# Nanobody substitutions against a cold shock domain protein

The target is a cold shock domain-containing protein from Actinomycetota.

Target sequence: MTERARGEGVFAGSVVSFDAAAGLGEVLRDDGQRFGFHCIEIADGTRAVEPGTPVTFGLLAKLGRYEAARITRA

Starting nanobody (each chain is numbered sequentially): QVQLVESGGGLVQAGGSLRLSCAASGFTVSSNNMYWYRQAPGKEREWVAAIRSTGGLTEYADSVKGRFTISRDNAKNTVYLQMNSLKPEDTAVYYCYVHPLRQYWGQGTQVTVSA

Computed backbone of the complex, before any changes:
Amino acid sequence: MTERARGEGVFAGSVVSFDAAAGLGEVLRDDGQRFGFHCIEIADGTRAVEPGTPVTFGLLAKLGRYEAARITRA
Amino acid sequence: QVQLVESGGGLVQAGGSLRLSCAASGFTVSSNNMYWYRQAPGKEREWVAAIRSTGGLTEYADSVKGRFTISRDNAKNTVYLQMNSLKPEDTAVYYCYVHPLRQYWGQGTQVTVSA
Repeated sequence: MTERARGEGVFAGSVVSFDAAAGLGEVLRDDGQRFGFHCIEIADGTRAVEPGTPVTFGLLAKLGRYEAARITRA
Repeated sequence: QVQLVESGGGLVQAGGSLRLSCAASGFTVSSNNMYWYRQAPGKEREWVAAIRSTGGLTEYADSVKGRFTISRDNAKNTVYLQMNSLKPEDTAVYYCYVHPLRQYWGQGTQVTVSA
């Protein structure tokens, strides 16, 4: 519930890195800001995504930082 | 200060079970996605299991699905990993983790599964 409420906006960007073993990556939002994500947030359930992939995503506020969530291939 | 302390590792025969614990302080486990990772000798650290803040939904790496169960006890601010049907390839140091505080990797707890 709170995840959707906190990240109502949908943002555009691209994946800039992804570590397949750790399941951790980073997206670059079109405004130049970077956000980390865990592979469980890849919406289609594949748990992997190539660097360079255009995506849309929401943001979740956790522990004083934002992380990318609901990452969807554009 | 955010702190994660893993415990419960040990030596176990193949087919056996272990329950790992991760005691957290400085934040509330129920408000965060919590994760277990492991690192075997000579390998990169890999994700094992996650429990989501919302709804307590769980997810697992394919290699452990059906054998491992992540859970949490919010009153104790603790996350658990129940490991059943252990195999020698599960031998690793196991780490608890809270994203995005990626700098909070503890010392881990060693799990050794003998044939």

All structures and outcomes here were predicted by computer, and none has been tested experimentally.

1. Ser31Arg, in the nanobody's CDR1, was predicted to be neutral. Serine and arginine both hydrogen-bonded to target Lys62 through their backbone, which may be why the side chain made little difference. The starting design remained the parent.

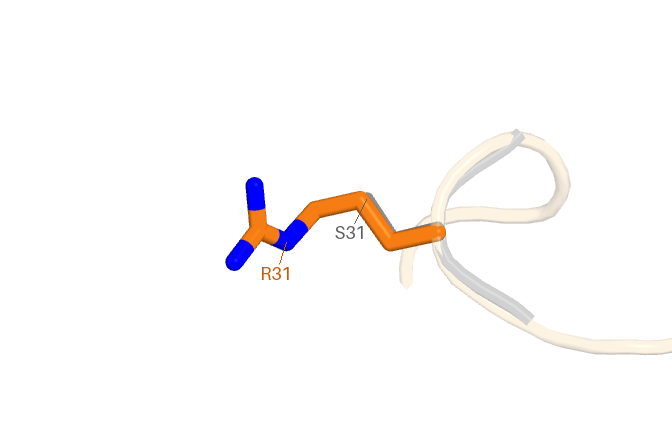
Ser31Arg, with the old side chain gray and the new one orange; target residues, blue in the close-ups, are too distant to appear here. Dashes in these pictures mark polar contacts in a single prediction; the discussion ignores those that don't recur across predictions.

2. Ser31Arg together with Leu101Ser in CDR3 was predicted to bind better. Leucine had rested against target Leu63, whereas serine hydrogen-bonded to the backbone of target Gly36 and Tyr66. Since Ser31Arg alone had been neutral, the gain probably came from Ser101, whose small polar side chain can reach exposed backbone. This candidate became the parent.

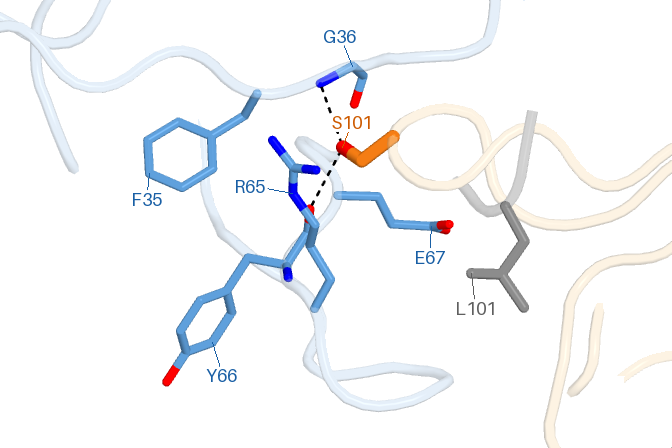
Leu101Ser near target Gly36, Tyr66 and Glu67, with the old binder overlaid on the new pose.

3. With His99Glu and Arg102Ser, both in CDR3, predicted affinity decreased. Glu99 stayed against target Lys62 and Leu63 but lacked histidine's hydrogen bonds to the backbone of Lys62 and Arg65. Ser102 made no lasting contact, where arginine had bonded to the target's Leu63 backbone and lain along Arg65. Either loss could have loosened CDR3.

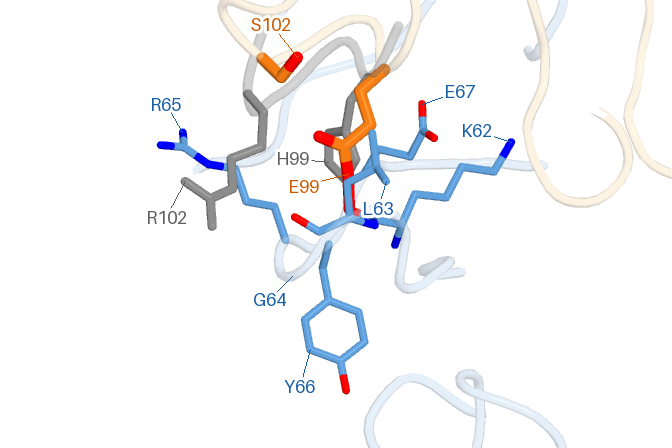
His99Glu and Arg102Ser beside the target stretch from Lys62 to Glu67.

4. Phe27Leu and Tyr35Met in CDR1 made the modelled interaction much weaker. In the parent, Phe27 touched target Leu63, and Tyr35 lay against target His38 and Ile40. Removing both aromatic rings may have cost too much close packing, but the candidate could not be placed reliably, so the cause is uncertain.

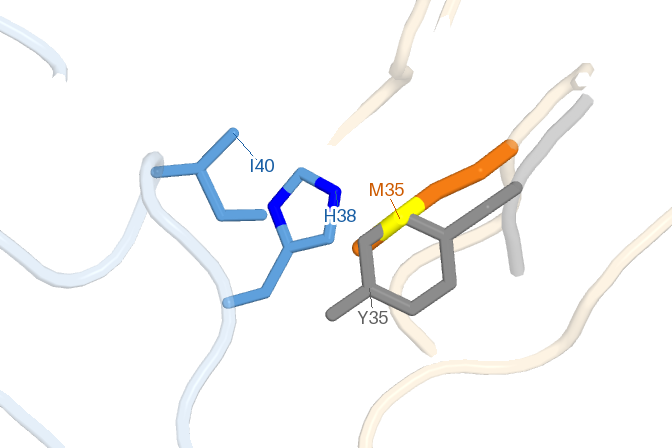
Tyr35Met with target His38 and Ile40.

5. Glu59Ser in CDR2, paired with Arg102Lys, came out far behind in the prediction. Glu59 had touched target Ile40 and formed a salt bridge with Arg47, which serine cannot do. Lysine kept the charge of Arg102 but not the flat guanidinium group that may suit its place by target Leu63 and Arg65. No dependable complex emerged, and neither substitution can be singled out.

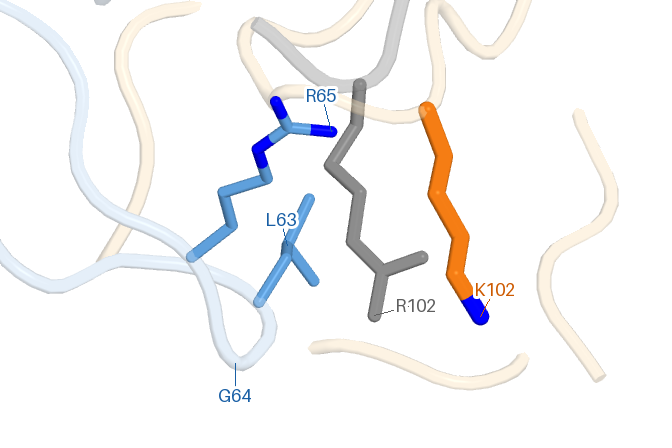
Arg102Lys near target Leu63, Gly64 and Arg65, with the variant overlaid on the parent's pose.

6. The candidate carrying His99Asn and Pro100Ala in CDR3 was predicted to bind worse. Asn99 hydrogen-bonded to target Arg65 and Glu67 but left Lys62 and Leu63. Ala100 made a backbone hydrogen bond to Arg65 in place of proline's contacts with target Gly36, Phe37 and Glu67. CDR1 also lost its hold on Lys62 and Leu63, so the new polar contacts apparently did not repay what was given up.

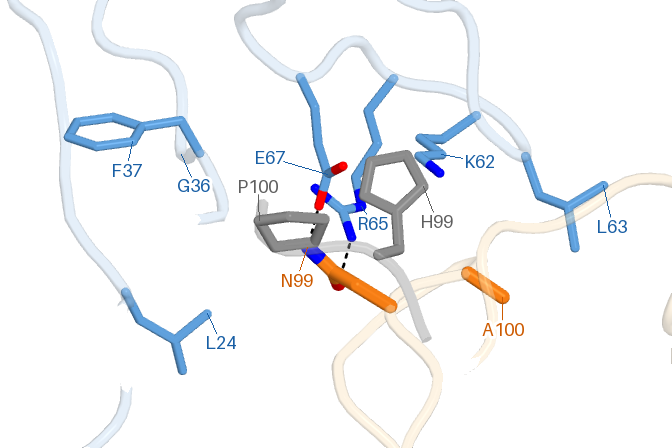
His99Asn and Pro100Ala among target Gly36, Phe37, Lys62, Leu63, Arg65 and Glu67.

7. Combining Ser53Pro in CDR2 with His99Phe increased predicted affinity. Ser53 had only grazed target Lys62, and Pro53 made no persistent contact. Phe99 gave up histidine's hydrogen bonds but lay against target Lys62 and Leu63, whose hydrocarbon portions suit a nonpolar ring. Binder Asn32 and Asn33 gained hydrogen bonds to target Lys62 and Glu41 respectively, while Phe27, Asn32 and Val98 left Leu63. The two substitutions could not be credited separately, and both entered the new parent.

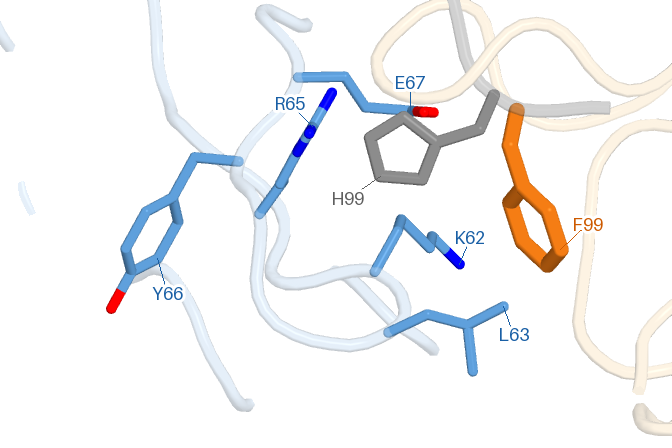
His99Phe beside target Lys62, Leu63, Arg65 and Glu67.

8. Ala50Leu in CDR2 was predicted to be strongly deleterious. Alanine had sat directly against target Ile40, which binder Tyr35, Trp47, Arg52 and Glu59 also surrounded. The model found no convincing arrangement with leucine. A likely reading is that this snug site had no room for a larger side chain, even a hydrophobic one.

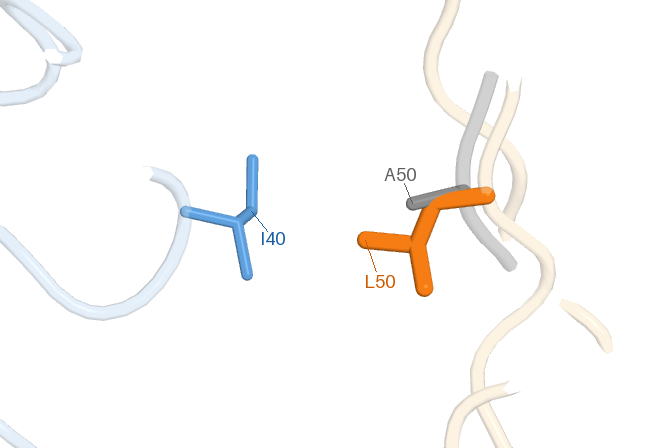
Ala50Leu next to target Ile40.

9. Predicted affinity fell sharply with Arg52Lys in CDR2 and Ser101Tyr. Lys52 still touched target Ile40 but lost arginine's hydrogen bond to that residue's backbone and its salt bridge with Glu41. Tyr101 lay against target Leu63 and Arg65 rather than Glu67, and bonded to the Leu63 backbone. Binder Arg102 lost its own contacts there, suggesting that tyrosine displaced it. Either substitution could have done the damage.

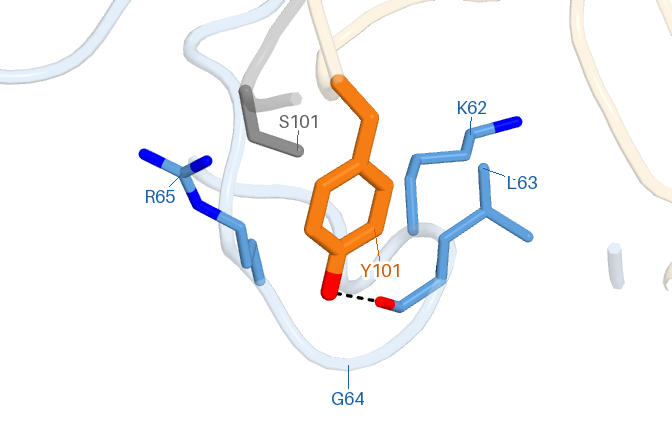
Ser101Tyr near target Lys62, Leu63 and Arg65, with the old binder overlaid on the new pose.

10. Pro100Val on its own was predicted to bind much worse. Proline had nestled against target Phe37, His38 and Glu67, while valine met Leu63 instead. The hydrogen bonds from binder Asn32 and Asn33 disappeared, as did the contact between binder Tyr97 and target Leu24. Such scattered losses suggest that proline's rigid ring set the shape of CDR3, and with it the seating of the whole nanobody.

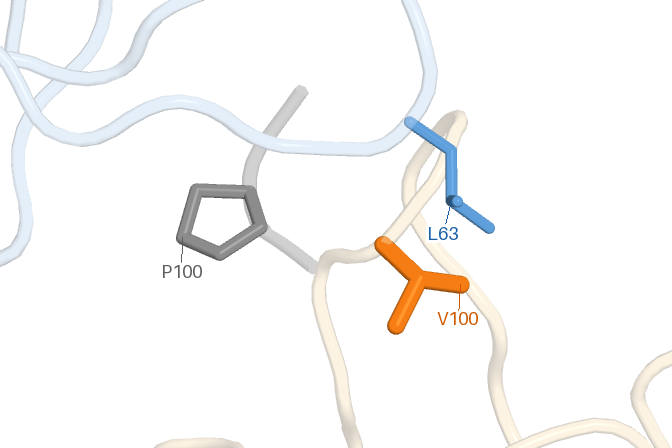
Pro100Val and target Leu63, with the old binder overlaid on the new pose.

11. Two reversions, Pro53Ser and Ser101Leu, left the modelled interaction much weaker. Neither residue at position 53 held a contact with the target. Leu101 touched target Gly36 instead of Glu67, binder Pro100 came away from target Phe37, and the Asn32 and Asn33 hydrogen bonds were lost. This fitted a preference for a small residue at 101, though an indirect role for Pro53 remained possible.

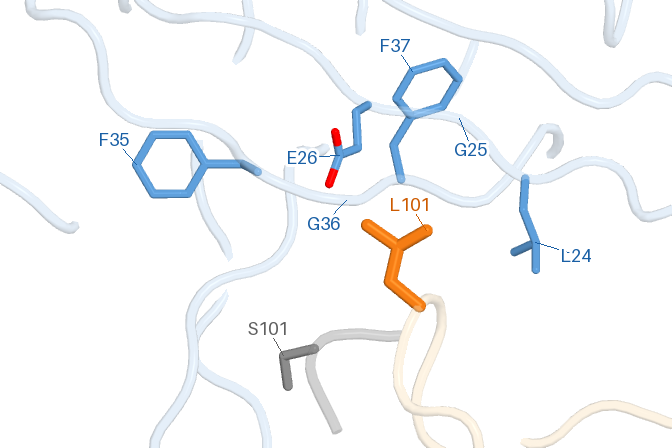
Ser101Leu near target Phe35, Gly36 and Phe37, with the old binder overlaid on the new pose.

12. Arg31Ser with Phe99Arg fell far behind the parent in the prediction. Arg31 had only brushed target Lys62, whereas Phe99 had rested against both Lys62 and Leu63. Another positive charge near target Lys62 and Arg65 could be unfavorable, and position 31 had mattered little in candidate 1. That casts suspicion on Arg99, but the predicted complex was too uncertain to confirm it.

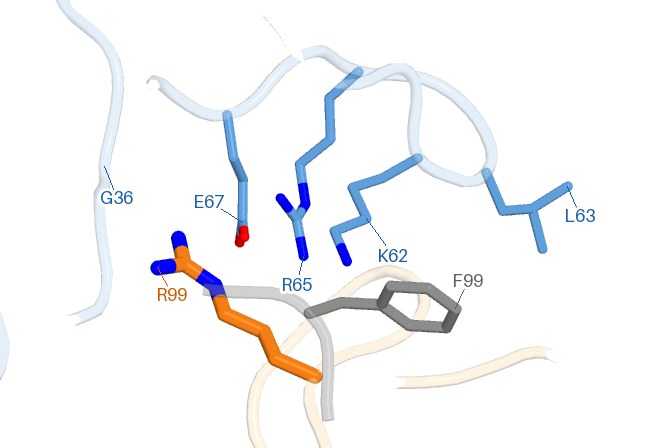
Phe99Arg among target Gly36, Lys62, Leu63, Arg65 and Glu67.

13. For Pro100Arg, the prediction was a large loss of affinity. Arginine only skimmed target Lys62 and Leu63, abandoning proline's place by Phe37, His38 and Glu67. Binder Asn32, Asn33 and Tyr97 lost the same contacts as with valine. Similar damage from such different side chains pointed to the missing proline as the cause.

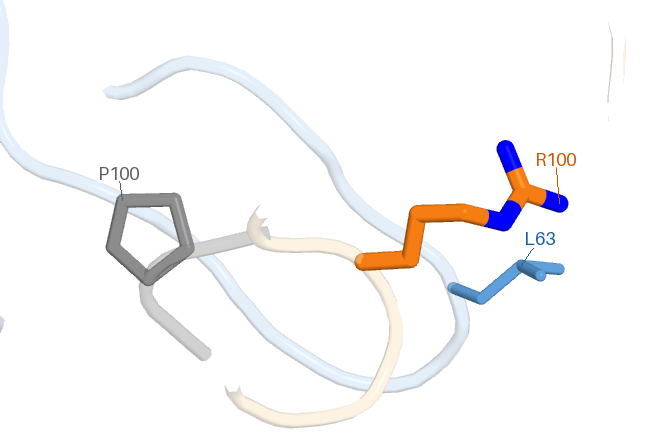
Pro100Arg and target Leu63, with the old binder overlaid on the new pose.

14. Arg31Ser and Pro100Leu together were predicted to be strongly deleterious. Position 31 traded a faint contact with target Lys62 for one with Arg4. Leu100 moved to target Leu63, binder Phe99 shifted from Leu63 to Glu67, and Asn32 lost its bond to Lys62. Given the single substitutions at position 100, losing proline was the likelier cause.

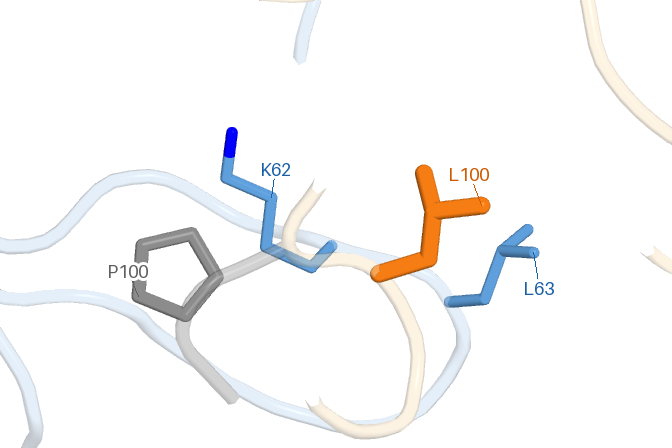
Pro100Leu near target Lys62 and Leu63, with the old binder overlaid on the new pose.

15. When Pro100Arg was joined by Arg102Ile, predicted binding was far worse than the parent's. Arg100 again made only glancing contact with target Lys62 and Leu63. Ile102 removed a positive charge close to target Arg65, but also gave up the contact with that residue and the bond to the Leu63 backbone. Any relief of repulsion did not rescue the loss of proline.

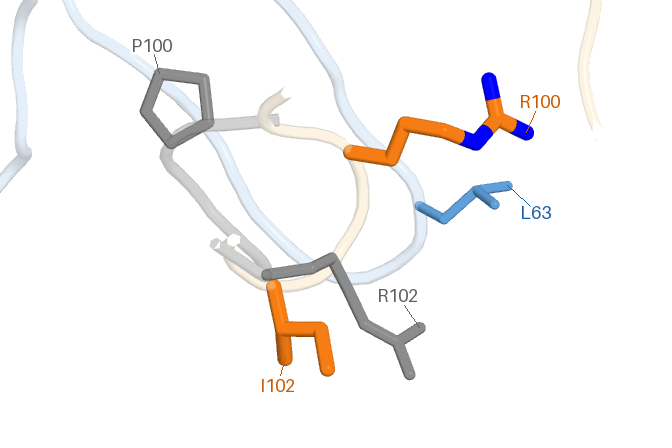
Pro100Arg and Arg102Ile with target Leu63, the old binder overlaid on the new pose.

16. Tyr97Phe, at the base of CDR3, was predicted to be beneficial. Both rings lay against target Leu24, so the contacts alone do not explain the gain. Removing the hydroxyl may have spared a polar group from burial beside a hydrophobic side chain. This candidate became the parent.

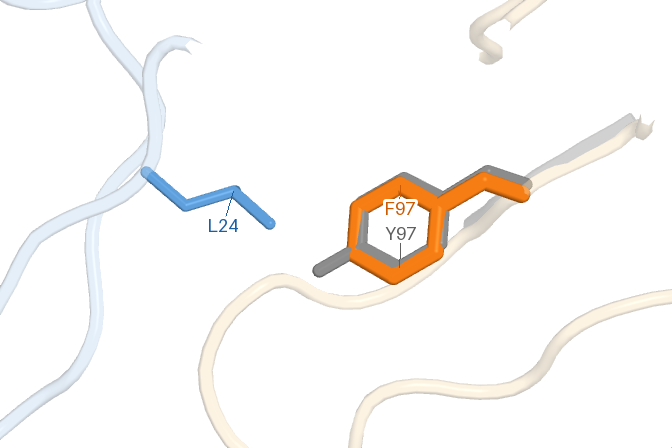
Tyr97Phe beside target Leu24.

17. Arg31His combined with Pro100Val greatly decreased predicted affinity. In the parent, the Arg31 backbone bonded to target Lys62, and Pro100 met target Phe37, His38 and Glu67. The candidate had no trustworthy placement. Valine had already been damaging alone, so this said little about histidine.

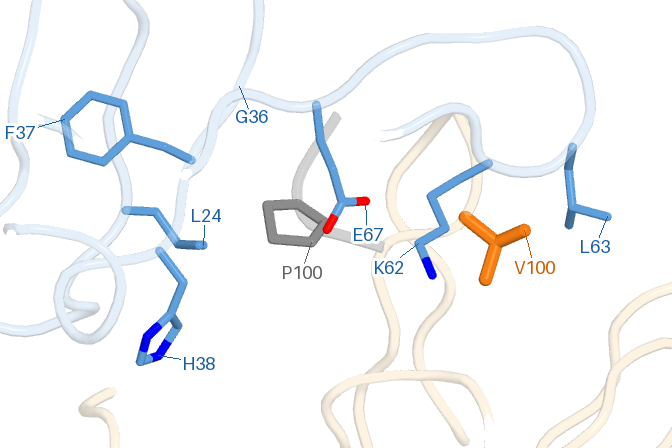
Pro100Val near target Phe37, His38 and Glu67, with the variant overlaid on the parent's pose.

The best design was candidate 16, carrying Ser31Arg, Ser53Pro, Tyr97Phe, His99Phe and Leu101Ser. It was predicted to bind far better than the starting nanobody, with a confidently modelled interface.

Final sequence: QVQLVESGGGLVQAGGSLRLSCAASGFTVSRNNMYWYRQAPGKEREWVAAIRPTGGLTEYADSVKGRFTISRDNAKNTVYLQMNSLKPEDTAVYYCFVFPSRQYWGQGTQVTVSA

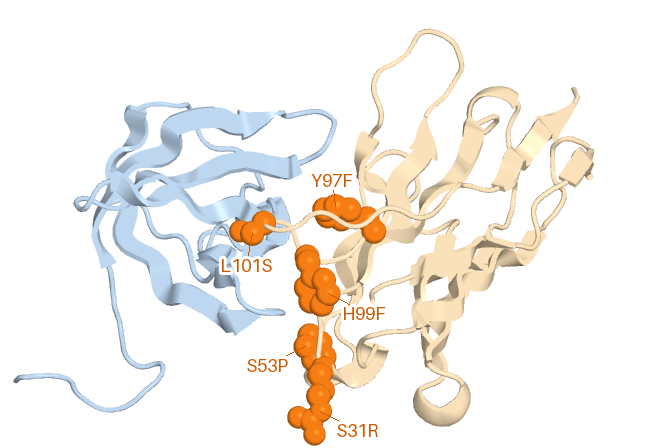
The final complex, with the target pale blue, the binder pale orange and the side chains that differ from the start as orange spheres.

The predictions favor a close fit around the target's short helix. Binder Tyr35, Trp47 and a small Ala50 enclose target Ile40, while Arg52 and Glu59 supply opposite charges to target Glu41 and Arg47. Framework Tyr37 and Trp47 also hydrogen-bond to the backbone of target Ala22 and Ala21, though neither was varied.

In CDR3, the clearest preferences are proline at 100, against target Phe37, His38 and Glu67, and phenylalanine over tyrosine at 97, against Leu24. A small polar serine at 101 suits the target backbone at Gly36 and Tyr66. Phe99 and Arg102 appear to suit the target's Lys62 to Arg65 stretch, although they were only changed alongside other positions. Side-chain identity at binder position 31 seems less important.

Above all, the predictions argue against replacing Pro100 or enlarging Ala50. On weaker evidence from paired substitutions, they also discourage bulk at 101, charge at 99, removing the CDR1 aromatic rings and disturbing either salt bridge.